Reshaping a Minibinder at the Surface of ZapA

The target is the Campylobacter cell division protein ZapA: MTEIVLSITAKANKDYTVKLDDSFAEAFERDLERLLDGKKQFEVKDLLHAFMQKCHEYYEQETRINSLLGNIGSIAQSLDGKYKE

The starting design is a helical minibinder of 74 residues: SSAAEEEEEEERLVAAIIRLIIAEGRRQLPRMRSPASRRNFRALMRVVAEIARDVLGDKNPDLPRELRQLIRAA

A model of the two together, with the target as the first chain:
């Protein structure tokens, strides 16, 4: 388990600690650094922008994965048909 | 704008973000099949609930309730 500290500026500055699995924590920290432009202290509006950007990236990645899965299925179906001739 | 207006605007923004997080969490929860994914999700929702209490206080009591429901469902 890995502890991640979220330093958020709202009514007051406060640190929030979350414990995450090691592999996810590594990915989470990498995304935080990228989405928050390397800020170590961020405001709530920065989190809104980062959340919206990540949701959009997820939708684009999901669409790309589904397209790839469709292509793999078509290739497998073509190969299956070839050997059944 | 005044300090009171800025605080009220911030509270509206925090509530809006948390509502979006809840909506996305509800959408994603049925797709979380692994114990690790569910564990990480619960941990993040607990932090969101903590933020909601700290920033919103007793305002928007539906949000901490909905977050607890998500944690329980995961």
């Amino acid at each position: 388990m890995t502890e991640i500290v979220l330093s958020i500026t709202a009514k007051a500055n406060k640190d929030y600690t979350v414990k995450l699995d090691d592999s996810f924590a590594e990915a989470f920290e990498r995304d935080l650094e990228r989405l928050l432009d390397g800020k170590k202290q961020f405001e709530v509006k920065d989190l809104l922008h980062a959340f919206m950007q990540k949701c959009h990236e997820y939708y684009e990645q999901e669409t790309r994965i589904n397209s790839l899965l469709g292509n793999i299925g078509s290739i497998a179906q073509s190969l299956d048909g070839k050997y059944k001739e | 704008s005044s300090a009171a207006e800025e605080e009220e605007e911030e509270e509206r923004l925090v509530a809006a973000i948390i509502r979006l997080i809840i909506a996305e969490g509800r959408r994603q929860l049925p797709r979380m099949r692994s114990p690790a994914s569910r564990r990480n999700f619960r941990a993040l929702m607990r932090v969101v609930a903590e933020i909601a209490r700290d920033v919103l206080g007793d305002k928007n009591p539906d949000l901490p309730r909905e977050l607890r429901q998500l944690i329980r469902a995961a």

The site combines a helical face of the target, including V44, L48, F51 and Y58, with strands bearing I8, K14, Y16 and V18 and a loop bearing K11. The binder's first helix runs along the helical face, and its second lies against the strands. All structures and changes in binding described here are computed, not measured. Each variant is built on the incumbent, the best design so far, and compared with it.

The first variant combines R27→N, V47→Y and D54→Y, and its predicted binding is far worse than the starting design's. No reliable bound arrangement emerges. In the original binder, R27 pairs with target E62, V47 rests on target Y16 and V18, and D54 forms a salt bridge with target K14 and a hydrogen bond with target Y16. Lost charge pairs and crowding by the tyrosines are both plausible causes.

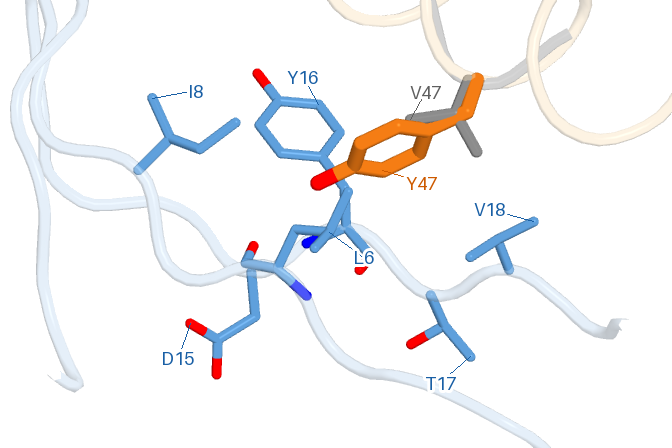
V47→Y laid onto the earlier pose near target Y16 and V18, with the old side chain gray, the new one orange and target residues blue. Dashes in these pictures mark polar contacts in a single prediction; the description keeps to bonds found in a majority of the models.

Modelled next are I17→L and S37→A, which appear to enhance binding. In the binder's first helix, isoleucine 17 meets target V44 and L48, whereas leucine meets L47, L48 and F51. Leucine branches farther from the backbone and may fit this hydrophobic patch better. Binder position 37 makes no lasting contact, though alanine could favor its helix. Both replacements enter the incumbent.

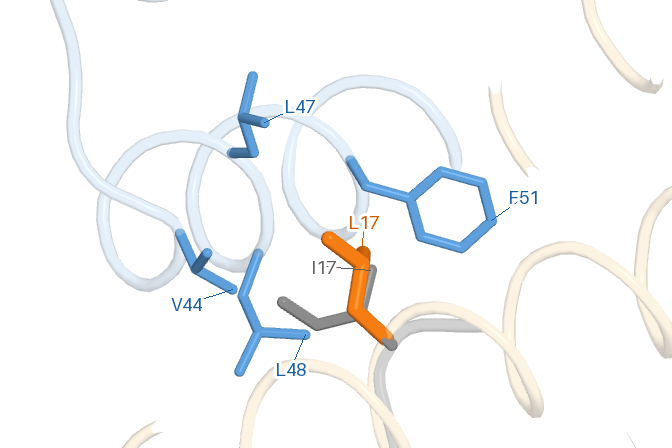
I17→L beside target V44, L47, L48 and F51.

For the variant with N60→E and P64→Q, the interface is predicted to bind about as well as before. These binder positions, in a loop and the third helix, have no sustained contact with the target in either form. The incumbent stands.

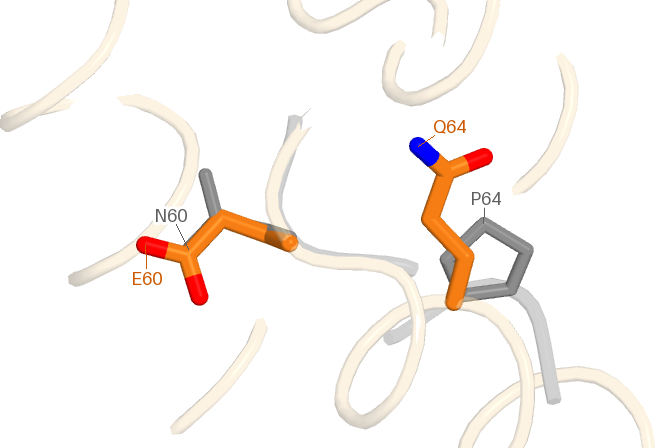
N60→E and P64→Q, with no target residue near enough to draw.

Compared with the incumbent, the binder carrying L20→Y and I51→K shows a large predicted loss of affinity. The model cannot place it with confidence. Binder L20 normally lies against target F51, and binder I51 against target I8 and Y16. Putting a charge into the latter, nonpolar contact is probably costly, although the tyrosine may contribute.

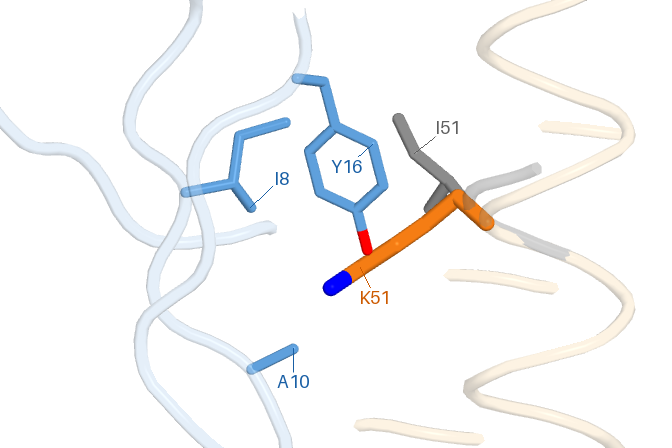
I51→K laid onto the earlier pose near target I8, A10 and Y16.

With E11→Y, L13→F and Q28→N, computed affinity probably sinks below the incumbent's. Binder Y11 hydrogen-bonds to target K11 but cannot replace glutamate's salt bridge, and binder E7 loses its bridge to that lysine too. Binder F13 gains a firmer contact with target K45, while the shorter N28 no longer reaches target Y58. The lost charge pairing may outweigh the gain.

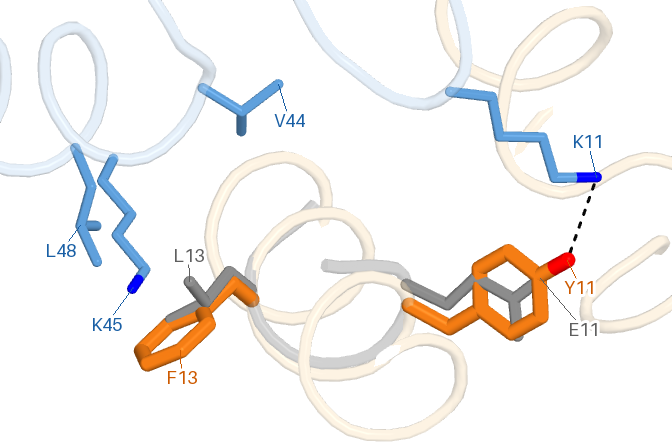
E11→Y and L13→F near target K11, V44, K45 and L48.

The pair D54→Q and V55→W gives far worse predicted binding. Binder Q54 keeps the hydrogen bond to target Y16 but not the salt bridge to K14. Binder W55 reaches target I8, A10, Y16 and V44, yet valine's backbone hydrogen bond to target K11 disappears. Binder E11 also loses target K11, and binder I51 loses target I8. The large ring seems to make its contacts by displacing others.

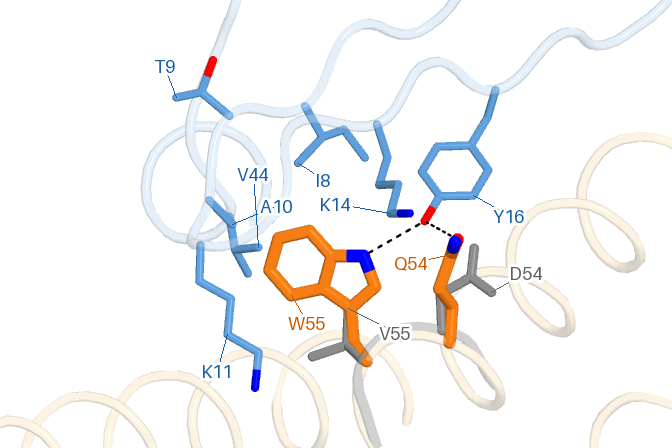
V55→W and D54→Q among target I8, A10, K11, K14, Y16 and V44.

The model then takes I21→F with R27→N, and binding appears essentially unaffected. Binder F21 meets target F51 as isoleucine does, although binder L17 loses that ring and binder Q28 loses target Y58. Binder R27 has no persistent contact in this incumbent, so asparagine has little to disturb. Neither replacement is kept.

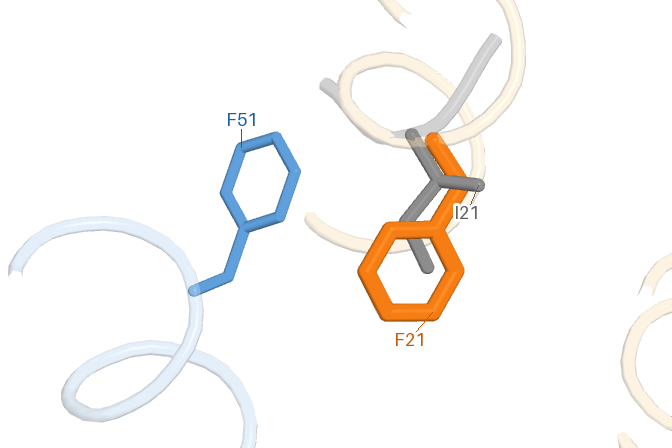
I21→F beside target F51.

For E11→K with E24→L, the modelled interface binds far worse. Lysine at binder position 11 puts a positive charge opposite target K11, and the salt bridge and contact vanish. Binder L24 retains target F51 but loses C55, and binder Q28 again leaves target Y58. The charge reversal is the likelier cause, though it is not tested alone.

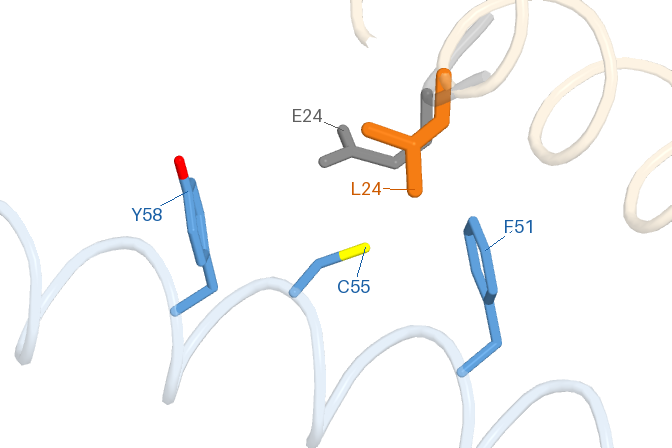
E24→L near target F51, C55 and Y58.

Relative to the incumbent, the binder with L20→F and D54→G shows a steep fall in predicted affinity. Binder F20 adds target M52 to its contact with F51. Glycine at binder position 54, however, gives up every interaction with target K14 and Y16, and may also loosen the second helix. The added hydrophobic contact evidently does not compensate.

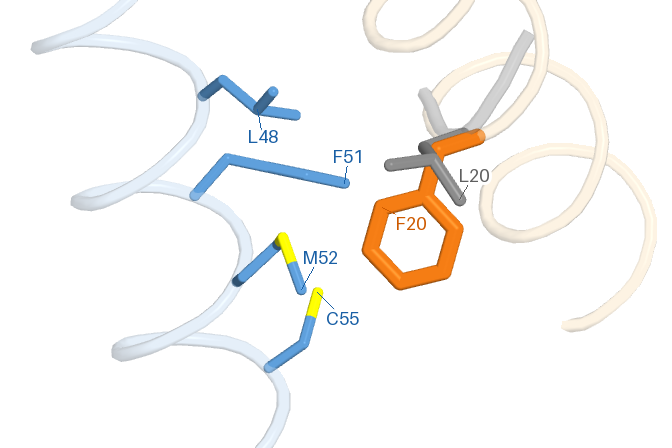
L20→F near target L48, F51, M52 and C55.

The affinity of the L17→Y, D54→S variant is expected to fall below the incumbent's. Binder Y17 keeps leucine's partners and adds target V44. Binder S54 still hydrogen-bonds to target Y16, but has neither the charge nor the reach to hold target K14. As with glutamine, the hydrogen bond survives while the salt bridge goes, which suggests that the charge matters.

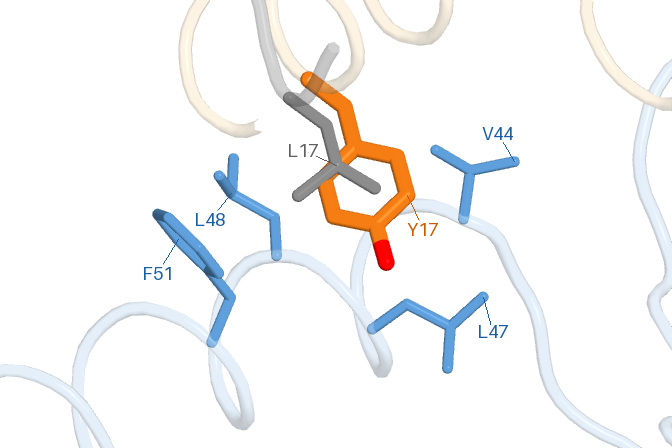
L17→Y among target V44, L47, L48 and F51.

The combination L17→R, L20→Y and E24→A is about equivalent in predicted binding. The binder shifts on the target. Its R17 hydrogen-bonds to the backbone of target K45 and lies along L48, H49 and M52, its Y20 moves from target F51 to M52, and its A24 retains only target C55. Binder E10 comes near the like charge of target E43. Gains and losses seem to cancel, and the incumbent remains, but tyrosine at binder position 20 is evidently tolerable in some settings.

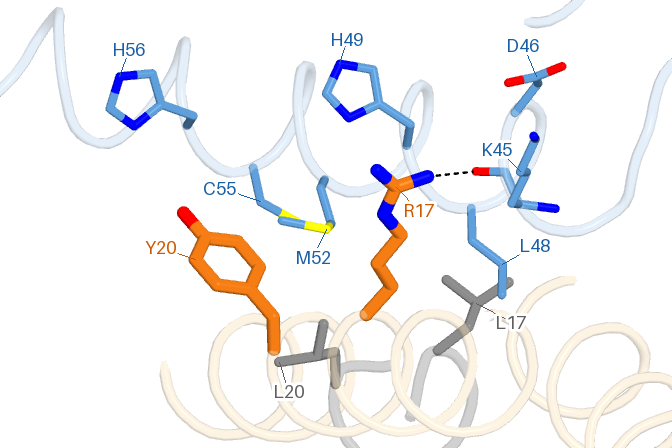
L17→R and L20→Y near target K45, L48, H49 and M52.

Modelled together, L17→W, A43→I and L44→I appear to impair binding severely. Binder W17 reaches the same residues as leucine, and binder I43 settles against target L20. Binder L44 spans target V18, L20, F24 and F28, but isoleucine there keeps only F24. Binder N40 also loses its hydrogen bond to the backbone of target D21. Side chains that branch near the backbone may seat this part of the second helix poorly.

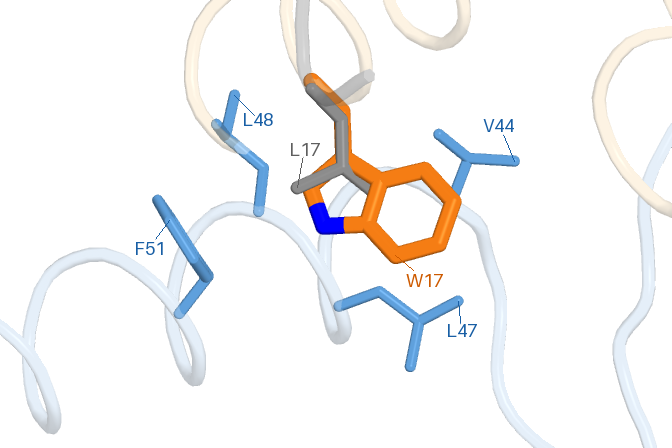
L17→W among target V44, L47, L48 and F51.

With V14→A and E24→R, the interface binds much as before in the model. Binder A14 still touches target V44. Binder R24 leaves target F51 and C55 for Y58, while binder Q28 and R31 lose their hydrogen bonds to that tyrosine. The exchange appears roughly even and is not retained.

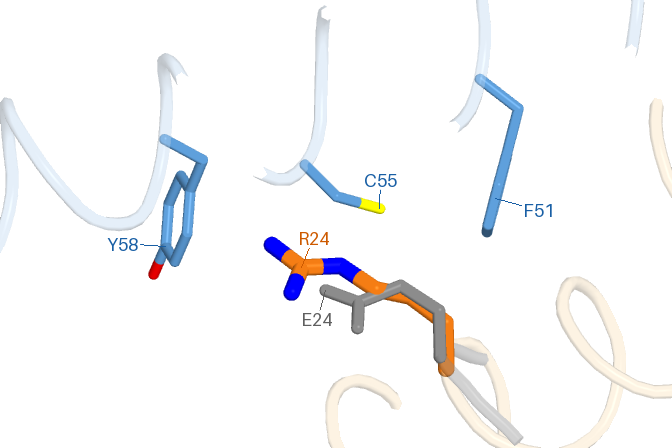
E24→R near target F51, C55 and Y58.

Against the incumbent, the binder bearing R39→K and E50→Q shows little change in computed affinity. Binder K39 loses arginine's salt bridge to target D21 and only grazes target M1, while binder N40 gains a hydrogen bond to D21. Binder Q50 stays on target Y16 but loses a salt bridge to K14. These charge pairs seem dispensable, and the incumbent is unchanged.

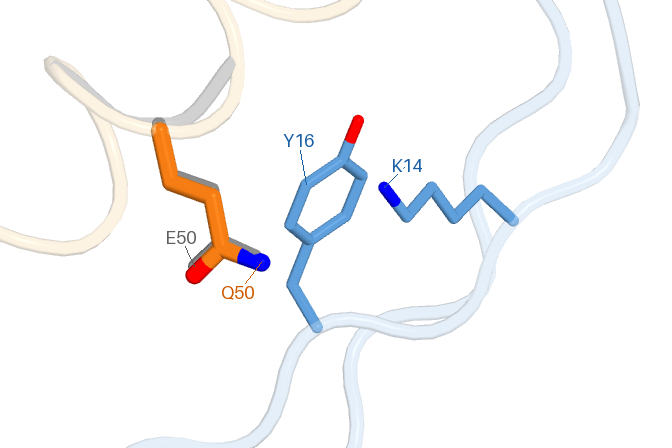
E50→Q beside target K14 and Y16.

For V14→A, A52→K and E66→Q, predicted affinity probably rises above the incumbent's. Binder A14 only brushes target V44, and binder positions 52 and 66 have no regular target contact before or after. Binder L13 gains target K45, while binder Q28 loses its hydrogen bond to target Y58. The contacts do not explain the improvement. All three replacements are carried forward.

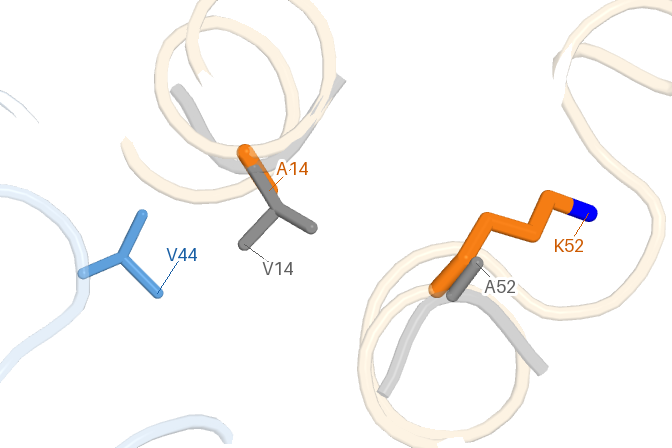
V14→A beside target V44.

The set E10→F, I21→W and E50→L yields far worse predicted binding. Binder F10 still meets target A10 and V44, binder L50 still meets target Y16, and binder W21 adds target L47 to F51. Binder E7 loses some contact with target K11. So small a change hardly accounts for the result, though bulky rings and the removal of acids near target lysines are possible causes.

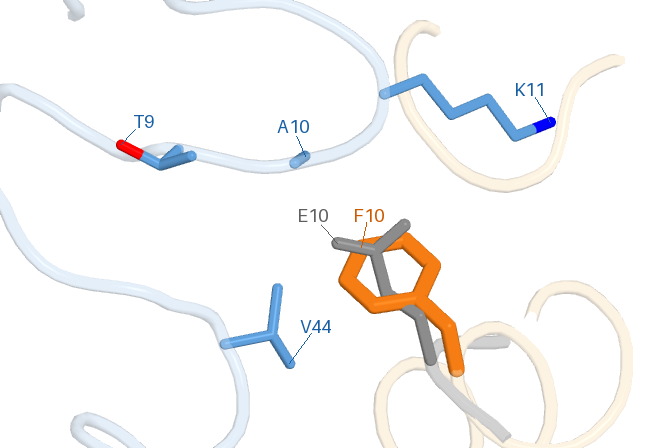
E10→F near target T9, A10, K11 and V44.

When E11→Y, R39→M and V47→A are modelled, binding appears greatly weakened. Binder Y11 scarcely reaches target K11, so that salt bridge is lost. Binder M39 trades its charge pair with target D21 for simple contact with M1 and D21. Binder A47 is too short to cover target Y16 and V18 as valine does. The lost bridge to target K11 and the thinner cover over the strand probably both contribute.

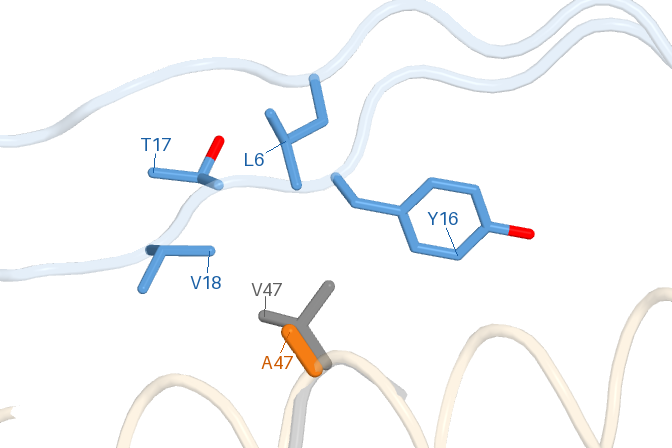
V47→A near target L6, Y16, T17 and V18.

For the E24→Q, R39→D and D54→E variant, the interface is computed to bind about equally well. Binder Q24 keeps target F51 but not C55, and binder D39 loses target D21. Binder E54 preserves the salt bridge to target K14 without the hydrogen bond to Y16, again suggesting that charge is the more valuable feature there. The incumbent stays.

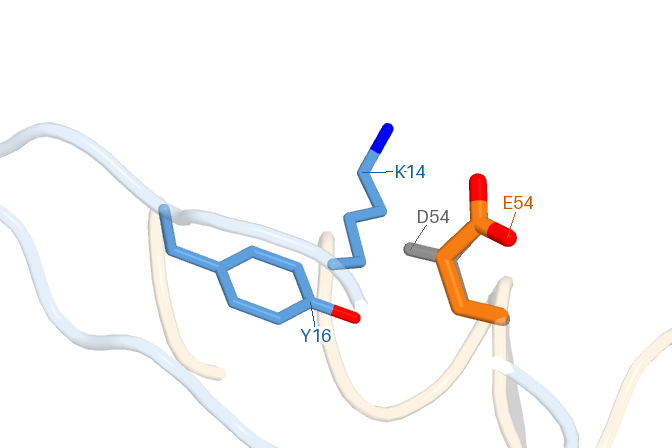
D54→E beside target K14 and Y16.

In comparison with the incumbent, the binder carrying A16→I and E24→Q shows a predicted gain in affinity. Alanine at binder position 16 makes no stable contact, whereas isoleucine reaches target L48. Binder Q24 touches target F51 and C55 just as glutamate does. The added hydrophobic contact is a reasonable explanation, although it is not isolated. Both replacements are kept.

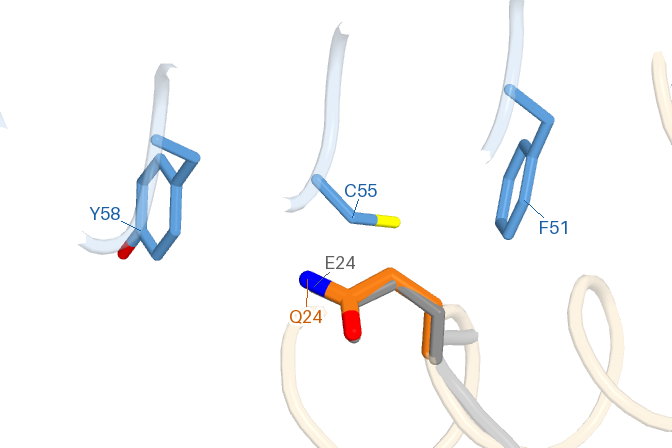
E24→Q near target F51, C55 and Y58.

This variant is the best overall, with a confidently modelled interface and far better predicted binding than the start. It carries V14→A, A16→I, I17→L, E24→Q, S37→A, A52→K and E66→Q.

Its sequence is: SSAAEEEEEEERLAAILIRLIIAQGRRQLPRMRSPAARRNFRALMRVVAEIKRDVLGDKNPDLPRQLRQLIRAA

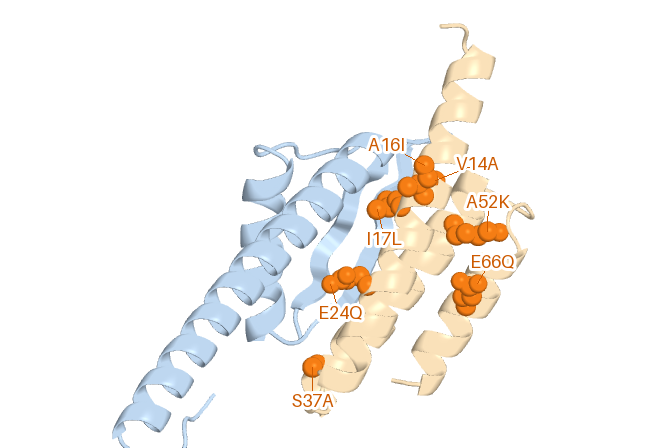
The final complex, with the target pale blue, the binder pale orange and side chains that differ from the start as orange spheres.

The predictions favor a binder with medium-sized aliphatic side chains against both surfaces of the site. On its first helix, L13, I16, L17, L20 and I21 cover the target patch around L47, L48 and F51. On its second, L44 meets target L20, F24 and F28, while V47 and I51 cover target I8, Y16 and V18. Binder N40, R31 and the backbone of V55 supply hydrogen bonds around this core.

The predictions also favor acids at binder positions 11 and 54, facing target K11 and K14. Every variant lacking either acid fares worse, although each carries other replacements too. Binder positions 24, 27 and 39 are more permissive. The changes to avoid are removal of those acids, a charge at binder position 51, a much smaller or larger residue at 47, and tryptophan at 17, 21 or 55. Larger aromatic side chains often add contacts, but no variant introducing one improves predicted binding.